The target is a Rieske (2Fe-2S) protein from Archaea.

Target sequence: MPFVKIGKTSDVQNRKGRLFIVNGNRVAVFNVNGEFFAIDSRCPHHGIDLAGGYLNGKIVTCPGHGWEFDLETGENVILPVSVRKYNIKSEGGNLLLEI

Starting antibody Fv, with VH and VL each numbered sequentially: VH: EVKLLESGGGLVKPGGSLKLSCTASGINISSSHISWVRQIPEKRLEWVASIVGKNSIYYPDSVAGRFTISRDNVRNILYLQMSSLRSEDTALYYCARGRYFSYWGQGTLVTVSS VL: DIVMTQAAFSNPVTLGTSASISCRSTKSLLRDNGINYLYWYLQKPGQSPQLLIYQASNRLSGVPNRFSSSGSGTDFTLRISRVEAEDVGVYYCAQGYESPLTFGGGTKLEIK

Computed backbone of the complex, before any changes:
Amino acid sequence: MPFVKIGKTSDVQNRKGRLFIVNGNRVAVFNVNGEFFAIDSRCPHHGIDLAGGYLNGKIVTCPGHGWEFDLETGENVILPVSVRKYNIKSEGGNLLLEI
Amino acid sequence: EVKLLESGGGLVKPGGSLKLSCTASGINISSSHISWVRQIPEKRLEWVASIVGKNSIYYPDSVAGRFTISRDNVRNILYLQMSSLRSEDTALYYCARGRYFSYWGQGTLVTVSS
Amino acid sequence: DIVMTQAAFSNPVTLGTSASISCRSTKSLLRDNGINYLYWYLQKPGQSPQLLIYQASNRLSGVPNRFSSSGSGTDFTLRISRVEAEDVGVYYCAQGYESPLTFGGGTKLEIK
């Protein structure tokens, strides 16, 4: 699948997430000390936007009901549920998403 | 249903090497958080190694430089290569799924003794 | 590393009565998101550990409601109401606040 430019690395503050709409997909992109991660933004429980969740390292906590997802795998850290994980990279200050 | 089955344990002399295997089904280890955790019989549990997602690998200081976690994504097998073994490495070795070890295999016993 | 402390034994209990198991950490496990990163495992005789309670208060699916956990920060208690024969084993607490994840020494629950 091709990499698509979705924005600049400066669009996502360190230790924060931001929502991007890419080809109709709601993608939450997180900046963890200059390393970027991308997951489906919809928490499986109630569809709450994970882009606004709390970050602790590479773990995001859904602001709704406290479900936690590993940004490296898309897996819930306890429960047998997952969100889609996307491949993302930075090149020359640009964010590139494989979609 | 997730299934994890460890193998490759045995008796080995101090300074020796041993390679453990964990055969997985019901999950794809290439995209999961998979770990080795050990237990001295009737005593403490200790995290030993993790491989997470595409290629993130973590070890505690107690085994860093002596143990290597790896996997065969085609066969869905996790490995632990142990070298420079010491008597304190004697333990039951489990593979476990998830960041907080939500599912465990049955373990394989490693005995390091002269 | 965060040290987790448990007594090695609980008093033997009569079936149908309650038991409590304490766990203490050297550092607060409460983060500013309101979550305590404390986990309880049970290891039944001859079995692997199994996760019972995550984030100090949430039972895993299939864990009976007679298991409950209380506490915050550095002091935590697992309570088992109406103890049954299948509750026998060693109970471990563990912290997930920072790497490396560390376990308590385990508390053995016995039926008299």
């Amino acid at each position: 699948m091709p990499f698509v430019k979705i924005g600049k690395t400066s669009d996502v503050q360190n230790r924060k997430g931001r929502l991007f709409i890419v080809n109709g997909n709601r993608v939450a992109v997180f900046n963890v000390n200059g390393e970027f991660f991308a997951i489906d933004s919809r928490c499986p429980h109630h569809g709450i936007d994970l882009a606004g969740g709390y970050l602790n390292g590479k773990i995001v906590t859904c602001p709704g009901h406290g479900w936690e997802f590993d940004l490296e795998t898309g897996e819930n850290v306890i429960l047998p549920v997952s969100v889609r994980k996307y491949n993302i990279k930075s090149e020359g200050g640009n964010l590139l998403l494989e979609i | 249903e997730v299934k994890l089955l460890e193998s490759g344990g045995g008796l080995v002399k101090p300074g020796g090497s041993l390679k453990l295997s964990c055969t997985a089904s019901g999950i794809n280890i290439s995209s999961s958080h998979i770990s080795w955790v050990r237990q001295i019989p009737e005593k403490r549990l200790e995290w030993v190694a993790s491989i997470v997602g595409k290629n993130s690998i973590y070890y505690p200081d107690s085994v860093a430089g002596r143990f290597t976690i790896s996997r065969d994504n085609v066969r869905n097998i996790l490995y632990l290569q142990m070298s420079s073994l010491r008597s304190e490495d004697t333990a039951l070795y489990y593979c476990a799924r998830g960041r907080y070890f939500s599912y465990w295999g049955q373990g394989t016993l490693v005995t390091v003794s002269s | 590393d965060i040290v987790m402390t448990q007594a090695a034994f609980s008093n033997p209990v009569t079936l149908g009565t309650s038991a409590s198991i304490s766990c203490r950490s050297t550092k607060s496990l409460l983060r500013d998101n309101g979550i305590n990163y404390l986990y309880w495992y049970l290891q039944k005789p001859g079995q692997s550990p199994q996760l019972l309670i995550y984030q100090a208060s949430n039972r895993l699916s299939g864990v009976p409601n007679r298991f409950s956990s209380s506490g915050s920060g550095t002091d935590f208690t697992l309570r088992i109401s109406r103890v049954e024969a299948e509750d026998v084993g060693v109970y471990y607490c563990a912290q997930g606040y920072e790497s490396p994840l560390t376990f308590g020494g385990g508390t053995k629950l016995e039926i008299k």

All structures here are computed, and every change in binding reflects a prediction model's assessment of the interface, not a measurement.

The first design is VH S32L+S102D, and what it does, basically, is cut predicted binding sharply. In the starting Fv, our initial reference, VH S32 in CDR-H1 hydrogen bonds to target E75, while VH S102 in CDR-H3 grazes target I78. The variant cannot be docked with confidence. Leucine has no hydroxyl to offer the glutamate, and aspartate brings charge toward a hydrophobic side chain, so either could be responsible.

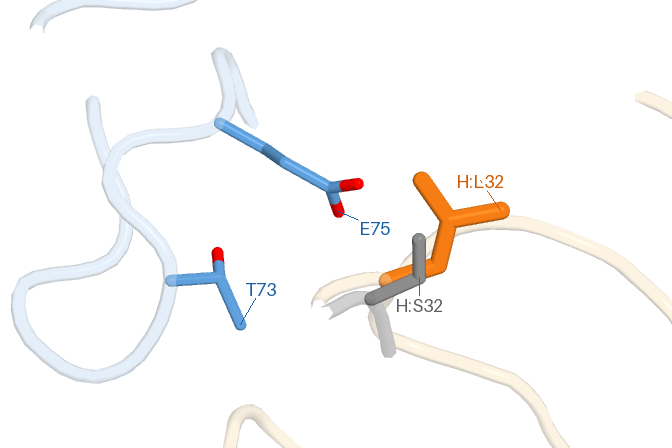
VH S32L near target T73 and E75, with the variant overlaid on the earlier pose, the old side chain gray, the new one orange and target residues blue. Throughout, dashed lines are the polar contacts of just the one model drawn; the text counts only contacts that most of the models share.

Under VH S32I+Y100I, the predicted affinity moves downward. VH S32 again gives up the hydroxyl that binds target E75, and VH Y100 in CDR-H3 loses the ring that lies against target V77 and I78. Isoleucine is hydrophobic but presumably a poor stand-in for that broad, flat surface. With no reliable pose, we cannot see what either new side chain does.

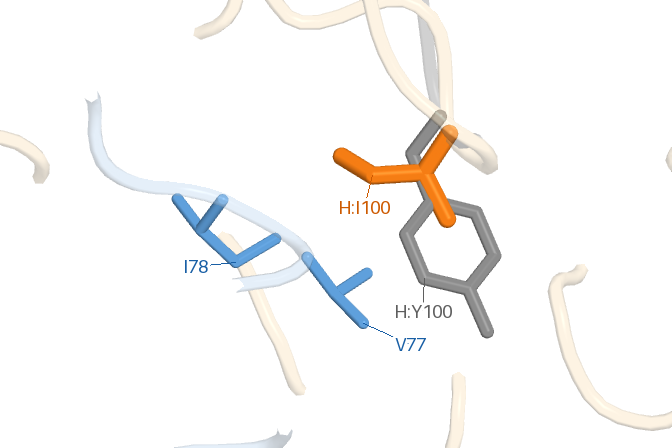
VH Y100I beside target V77 and I78.

For binding to the target, VH I29V+VL D32E is predicted to be beneficial. VH position 29 in CDR-H1 makes no persistent contact with either side chain. In CDR-L1, the longer VL E32 just reaches target Y54, where aspartate had no stable contact. Next door, VL N33 gains a hydrogen bond to target T61, while VH R97 loses its salt bridge to target E75. A small resettling of the loops may explain the gain, though the contacts do not establish it. This becomes the reference.

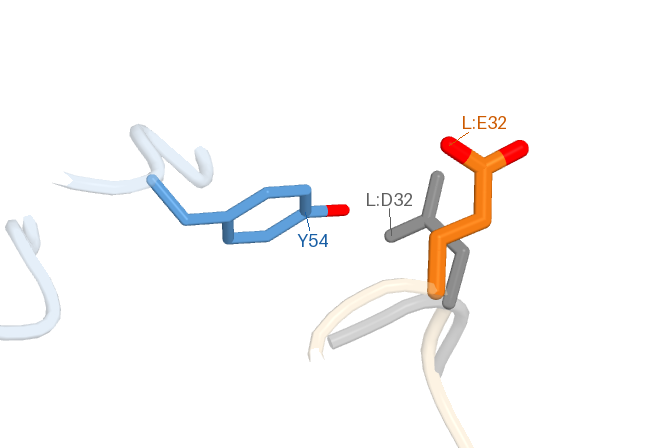
VL D32E beside target Y54.

What VH S102Y+VL L60V does is weaken modelled binding considerably. In the reference, VH S102 now hydrogen bonds to the backbone of target I78, and VL L60 in CDR-L2 brushes target I78 and L79. The model finds no convincing pose for the variant. Tyrosine carries its hydroxyl much farther out than serine, so I suspect it cannot make that close approach, although the shorter valine may contribute too.

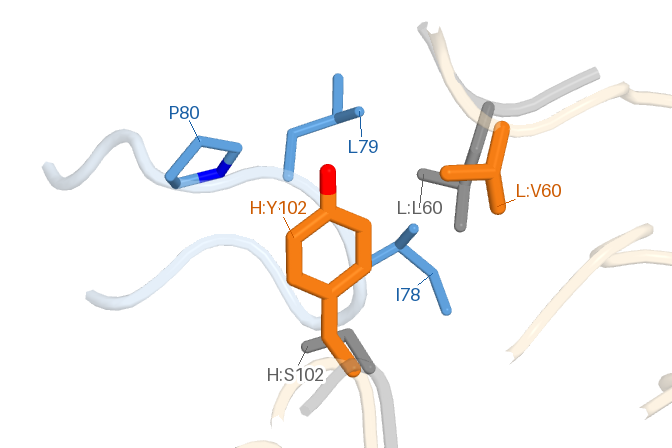
VH S102Y and VL L60V with target I78, L79 and P80.

With VH S31N+V52Y, the computed affinity falls. VH position 31 in CDR-H1 only skims target T73 and E75, before and after. VH Y52 in CDR-H2 rests against target E72 as valine did, so the extra bulk brings no new bond there. VL Q55 picks up a hydrogen bond to the backbone of target G66, but VL N33 loses its bond to target T61, hinting that the Fv sits a little differently.

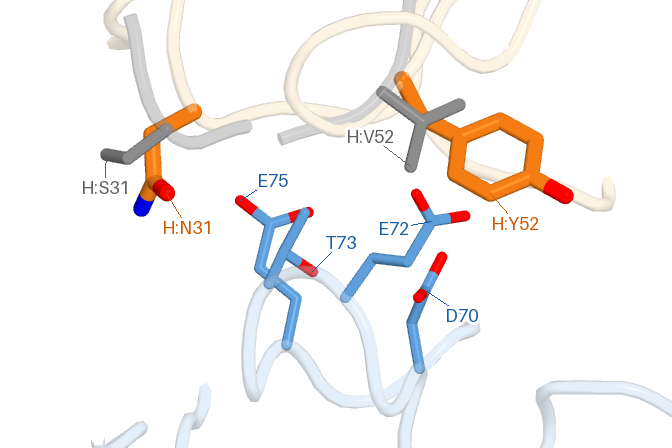
VH V52Y and S31N with target D70, E72, T73 and E75.

VH S31N+V52S is predicted to help binding. VH N31 remains peripheral, but VH S52 hydrogen bonds to target E72, where valine merely packed. VH K54 settles against E72 too, and VH R97 gains bonds to the backbone of target N76 and L79. In exchange, the VH H33 backbone releases target E75 and VH S56 releases target E72. This design differs from the previous one only at VH position 52, so serine is favored over tyrosine, probably because a small donor suits the carboxylate. Both substitutions enter the reference.

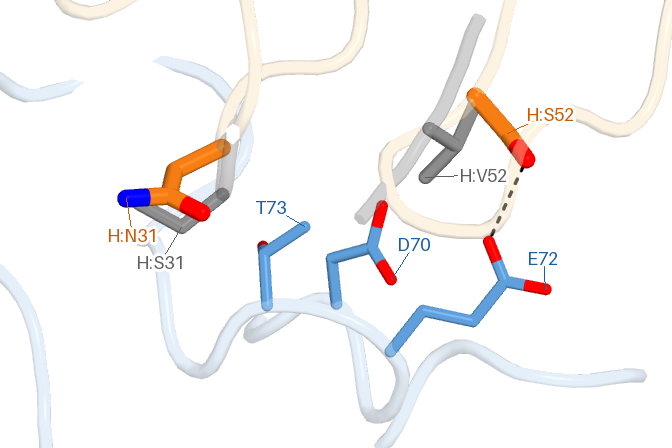
VH V52S and S31N with target D70, E72 and T73.

What VH N31D+VL Y54I does, basically, is take a large toll on predicted binding. VL Y54 is a framework residue, yet it packs against target I78 and L79, and isoleucine may cover that patch less well. VH D31, meanwhile, would put a negative charge near target E75, which asparagine touches lightly. The variant's placement is too uncertain to distinguish lost packing from repulsion.

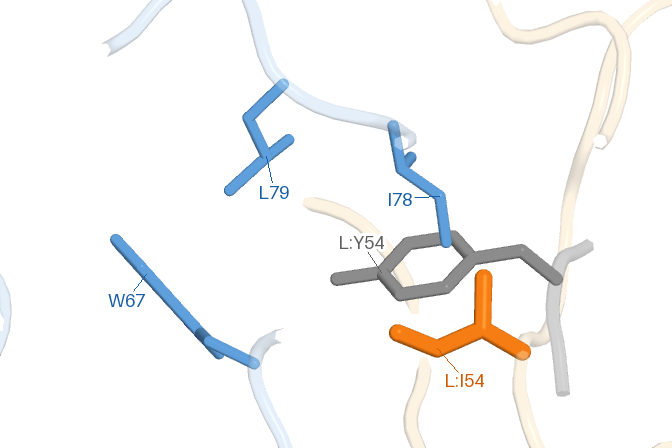
VL Y54I with target W67, I78 and L79.

Under VH R97N+VL Y37L, the expected affinity drops steeply. VH R97 in CDR-H3 hydrogen bonds to the backbone of target N76, I78 and L79, and asparagine is probably too short to span that loop. VL Y37 in CDR-L1 both packs against and hydrogen bonds to target E68, whereas leucine could only pack. No dependable pose emerges, and either loss could account for that.

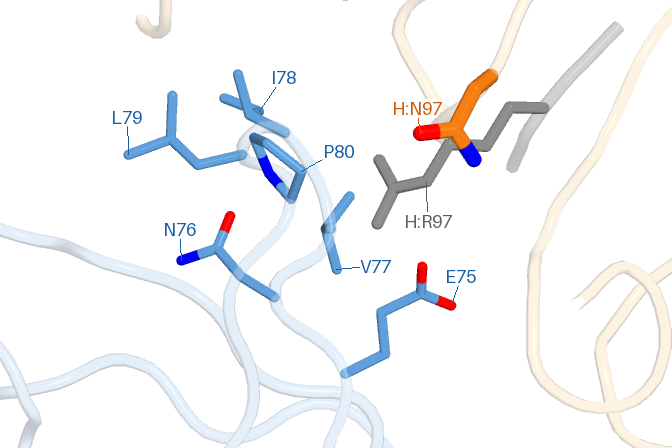
VH R97N beside the target loop from E75 to P80.

For binding, VH R97F+VL N33S is predicted to be very harmful. Phenylalanine keeps some of the bulk of VH R97 but has no side-chain donors for the target backbone. VL N33 leans on target Y54 and hydrogen bonds to target T61, and serine may lack the reach for both. The complex is again unresolved. Both replacements of the arginine fit a need for a long donor, though neither tests it alone.

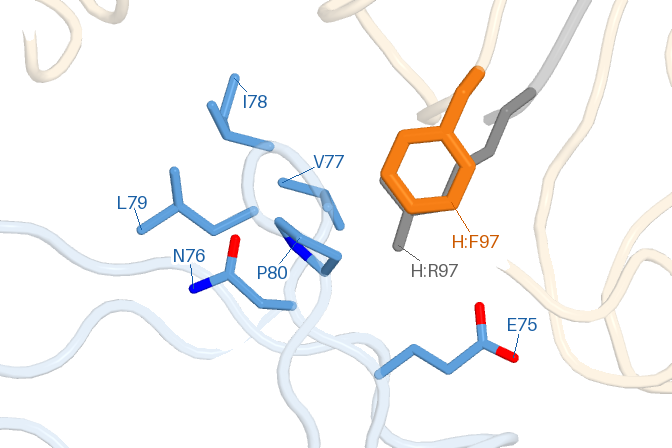
VH R97F beside the target loop from E75 to P80.

What VH K54R+Y100M does is lower modelled binding substantially. In CDR-H2, VH R54 keeps lysine's packing on target F37 and E72, adding a salt bridge to target E35 and a hydrogen bond to the backbone of target F36. VH M100 still lies against target V77 and I78, and VH R99 gains a salt bridge to target E72. These contacts do not explain the decline. Perhaps flexible methionine fits less snugly than the ring, but that is conjecture.

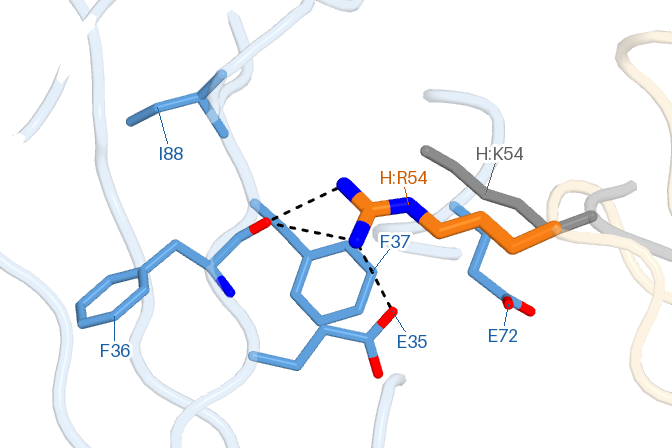
VH K54R with target E35, F36, F37 and E72.

With VL Y37W+Y39H, the predicted affinity goes a long way down. Tryptophan keeps VL position 37 aromatic but removes the hydroxyl that binds target E68, as leucine did. VL Y39, also in CDR-L1, only grazes target I78 in the reference, and histidine is a smaller, more polar neighbor for it. Lacking a trustworthy pose, I can only infer that aromatic character alone does not preserve this surface.

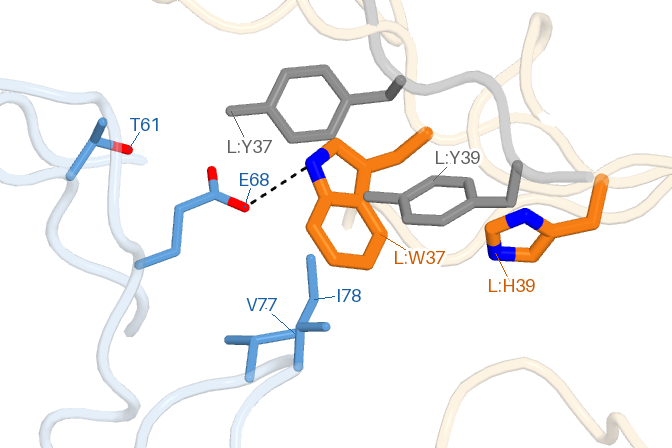
VL Y37W and Y39H with target T61, E68, V77 and I78.

VH Y100R+VL R31K is computed to be strongly detrimental to binding. VH R100 still packs on target V77 and I78 and adds a salt bridge to target E68, while VH R99 gains contacts with target D70 and E72. However, VL Y37 loses its hydrogen bond to E68, and VH R97 and S102 lose theirs to the backbone of target L79 and I78, respectively. In CDR-L1, VL K31 only brushes target N56, where arginine packed. The new charge pairs seem to come at the expense of a better existing arrangement.

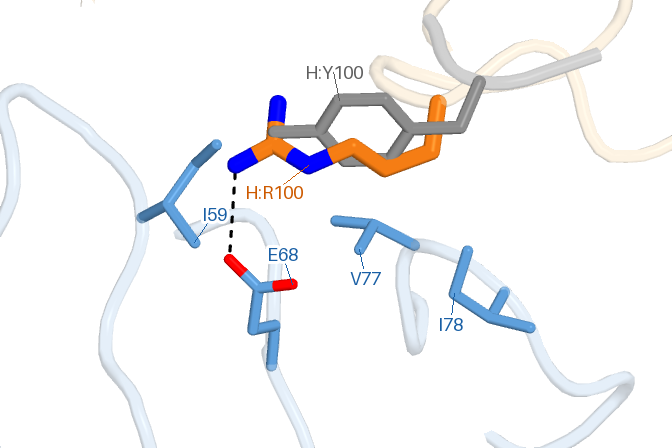
VH Y100R with target I59, E68, V77 and I78.

What VH S56T+I57T does, basically, is boost predicted binding. VH S56 grazes target K58 and E72, but neither new CDR-H2 threonine makes a lasting contact, nor did VH I57. The gain appears nearby, where the backbone of VH G53 now hydrogen bonds to target E72. The effect is probably indirect, through the shape of the loop, and cannot be assigned to either threonine. This is the new reference.

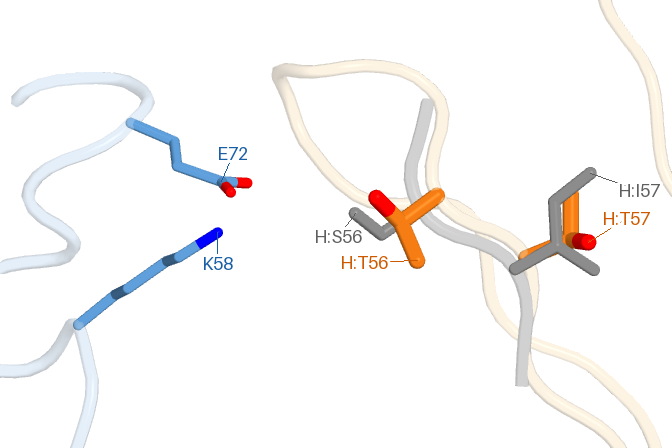
VH S56T and I57T near target K58 and E72.

Under VH S52V+VL E32D, which restores two starting residues, the modelled affinity falls markedly. VH V52 packs on target E72 without serine's hydrogen bond, and the VH G53 backbone bond goes too. VH K54 loses its packing on target F37 and the salt bridge to target E35 that it makes in this reference. VH T56 picks up a bond to E72, apparently without compensating. VL D32 also loses touch with target Y54. The pattern suggests that serine helps seat CDR-H2, though the VL reversion may share the cost.

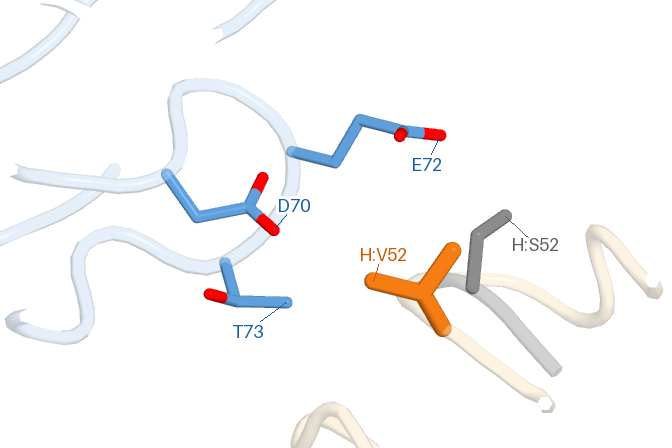
VH S52V with target D70, E72 and T73.

For binding to the target, VL E32Y+N33D is predicted to be highly unfavorable. VL E32 only skims target Y54, but VL N33 packs on it and hydrogen bonds to target T61. Aspartate keeps the shape while losing the amide donor and adding negative charge in the vicinity of target E68. That, or the bulk of the neighboring tyrosine, may be why the variant finds no well-defined pose.

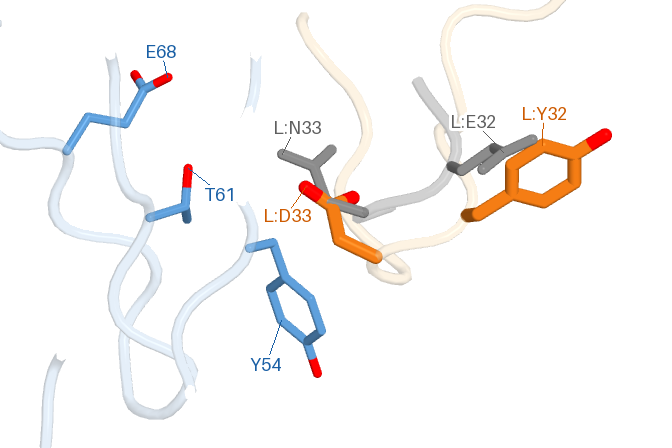
VL N33D and E32Y with target Y54, T61 and E68.

What VH I27P+VL L60H does is reduce expected binding severely. VH I27 has no consistent target contact, and VL L60 only just reaches target I78, so the reference contacts say little about why the variant cannot be placed reliably. Proline could distort CDR-H1, or histidine could be too polar beside the hydrophobic patch.

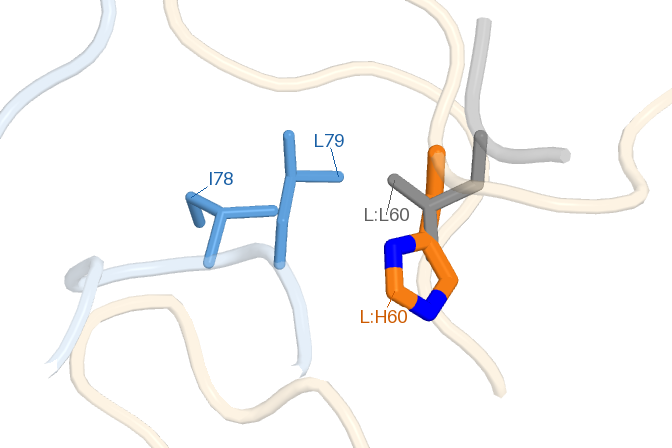
VL L60H near target I78 and L79, with the variant overlaid on the earlier pose.

The best design overall carries VH I29V+S31N+V52S+S56T+I57T and VL D32E. Its interface is confidently modelled, and its predicted binding is far better than that of the starting Fv.

Final sequence: VH: EVKLLESGGGLVKPGGSLKLSCTASGINVSNSHISWVRQIPEKRLEWVASISGKNTTYYPDSVAGRFTISRDNVRNILYLQMSSLRSEDTALYYCARGRYFSYWGQGTLVTVSS VL: DIVMTQAAFSNPVTLGTSASISCRSTKSLLRENGINYLYWYLQKPGQSPQLLIYQASNRLSGVPNRFSSSGSGTDFTLRISRVEAEDVGVYYCAQGYESPLTFGGGTKLEIK

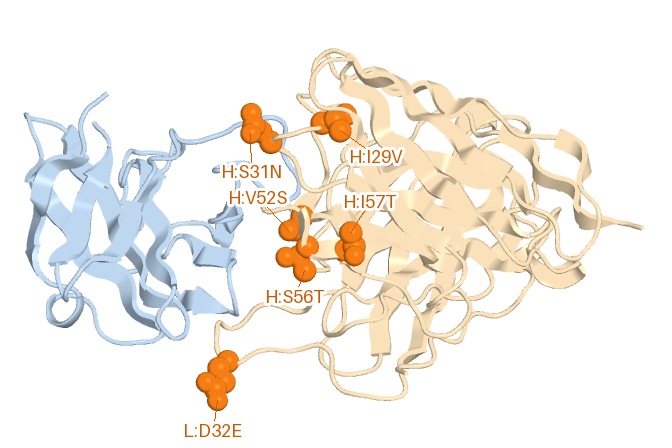
The final complex, with the target pale blue, the binder pale orange and side chains that differ from the start shown as orange spheres.

The predictions favor a binder that covers the target's V77, I78 and L79 with aromatic and aliphatic side chains, here VH Y100 and VL Y39, L51 and Y54. They also favor hydrogen bonds to that loop's backbone, from a long arginine at VH 97 and a small serine at VH 102.

The surrounding acidic residues call for well-placed donors. VH S32 serves target E75, VH S52 and the adjoining CDR-H2 backbone hold target E72, and VL Y37 and Q55 engage target E68. VH K54 and R99 pair with target E35 and D70 while packing on target F37 and I59. Along the edge, the neutral amide of VL N33 suits target Y54 and T61, and VL R31 rests on target N56.

Because substitutions came in pairs, most individual preferences remain inferences. Still, the predictions argue against hydrophobic replacements for those donors, bulk at VH 52 or 102, new aspartates at the interface, and giving up the contacting tyrosines, even for an extra salt bridge. They favor modest changes in the flanking loops that leave the hydrophobic center intact.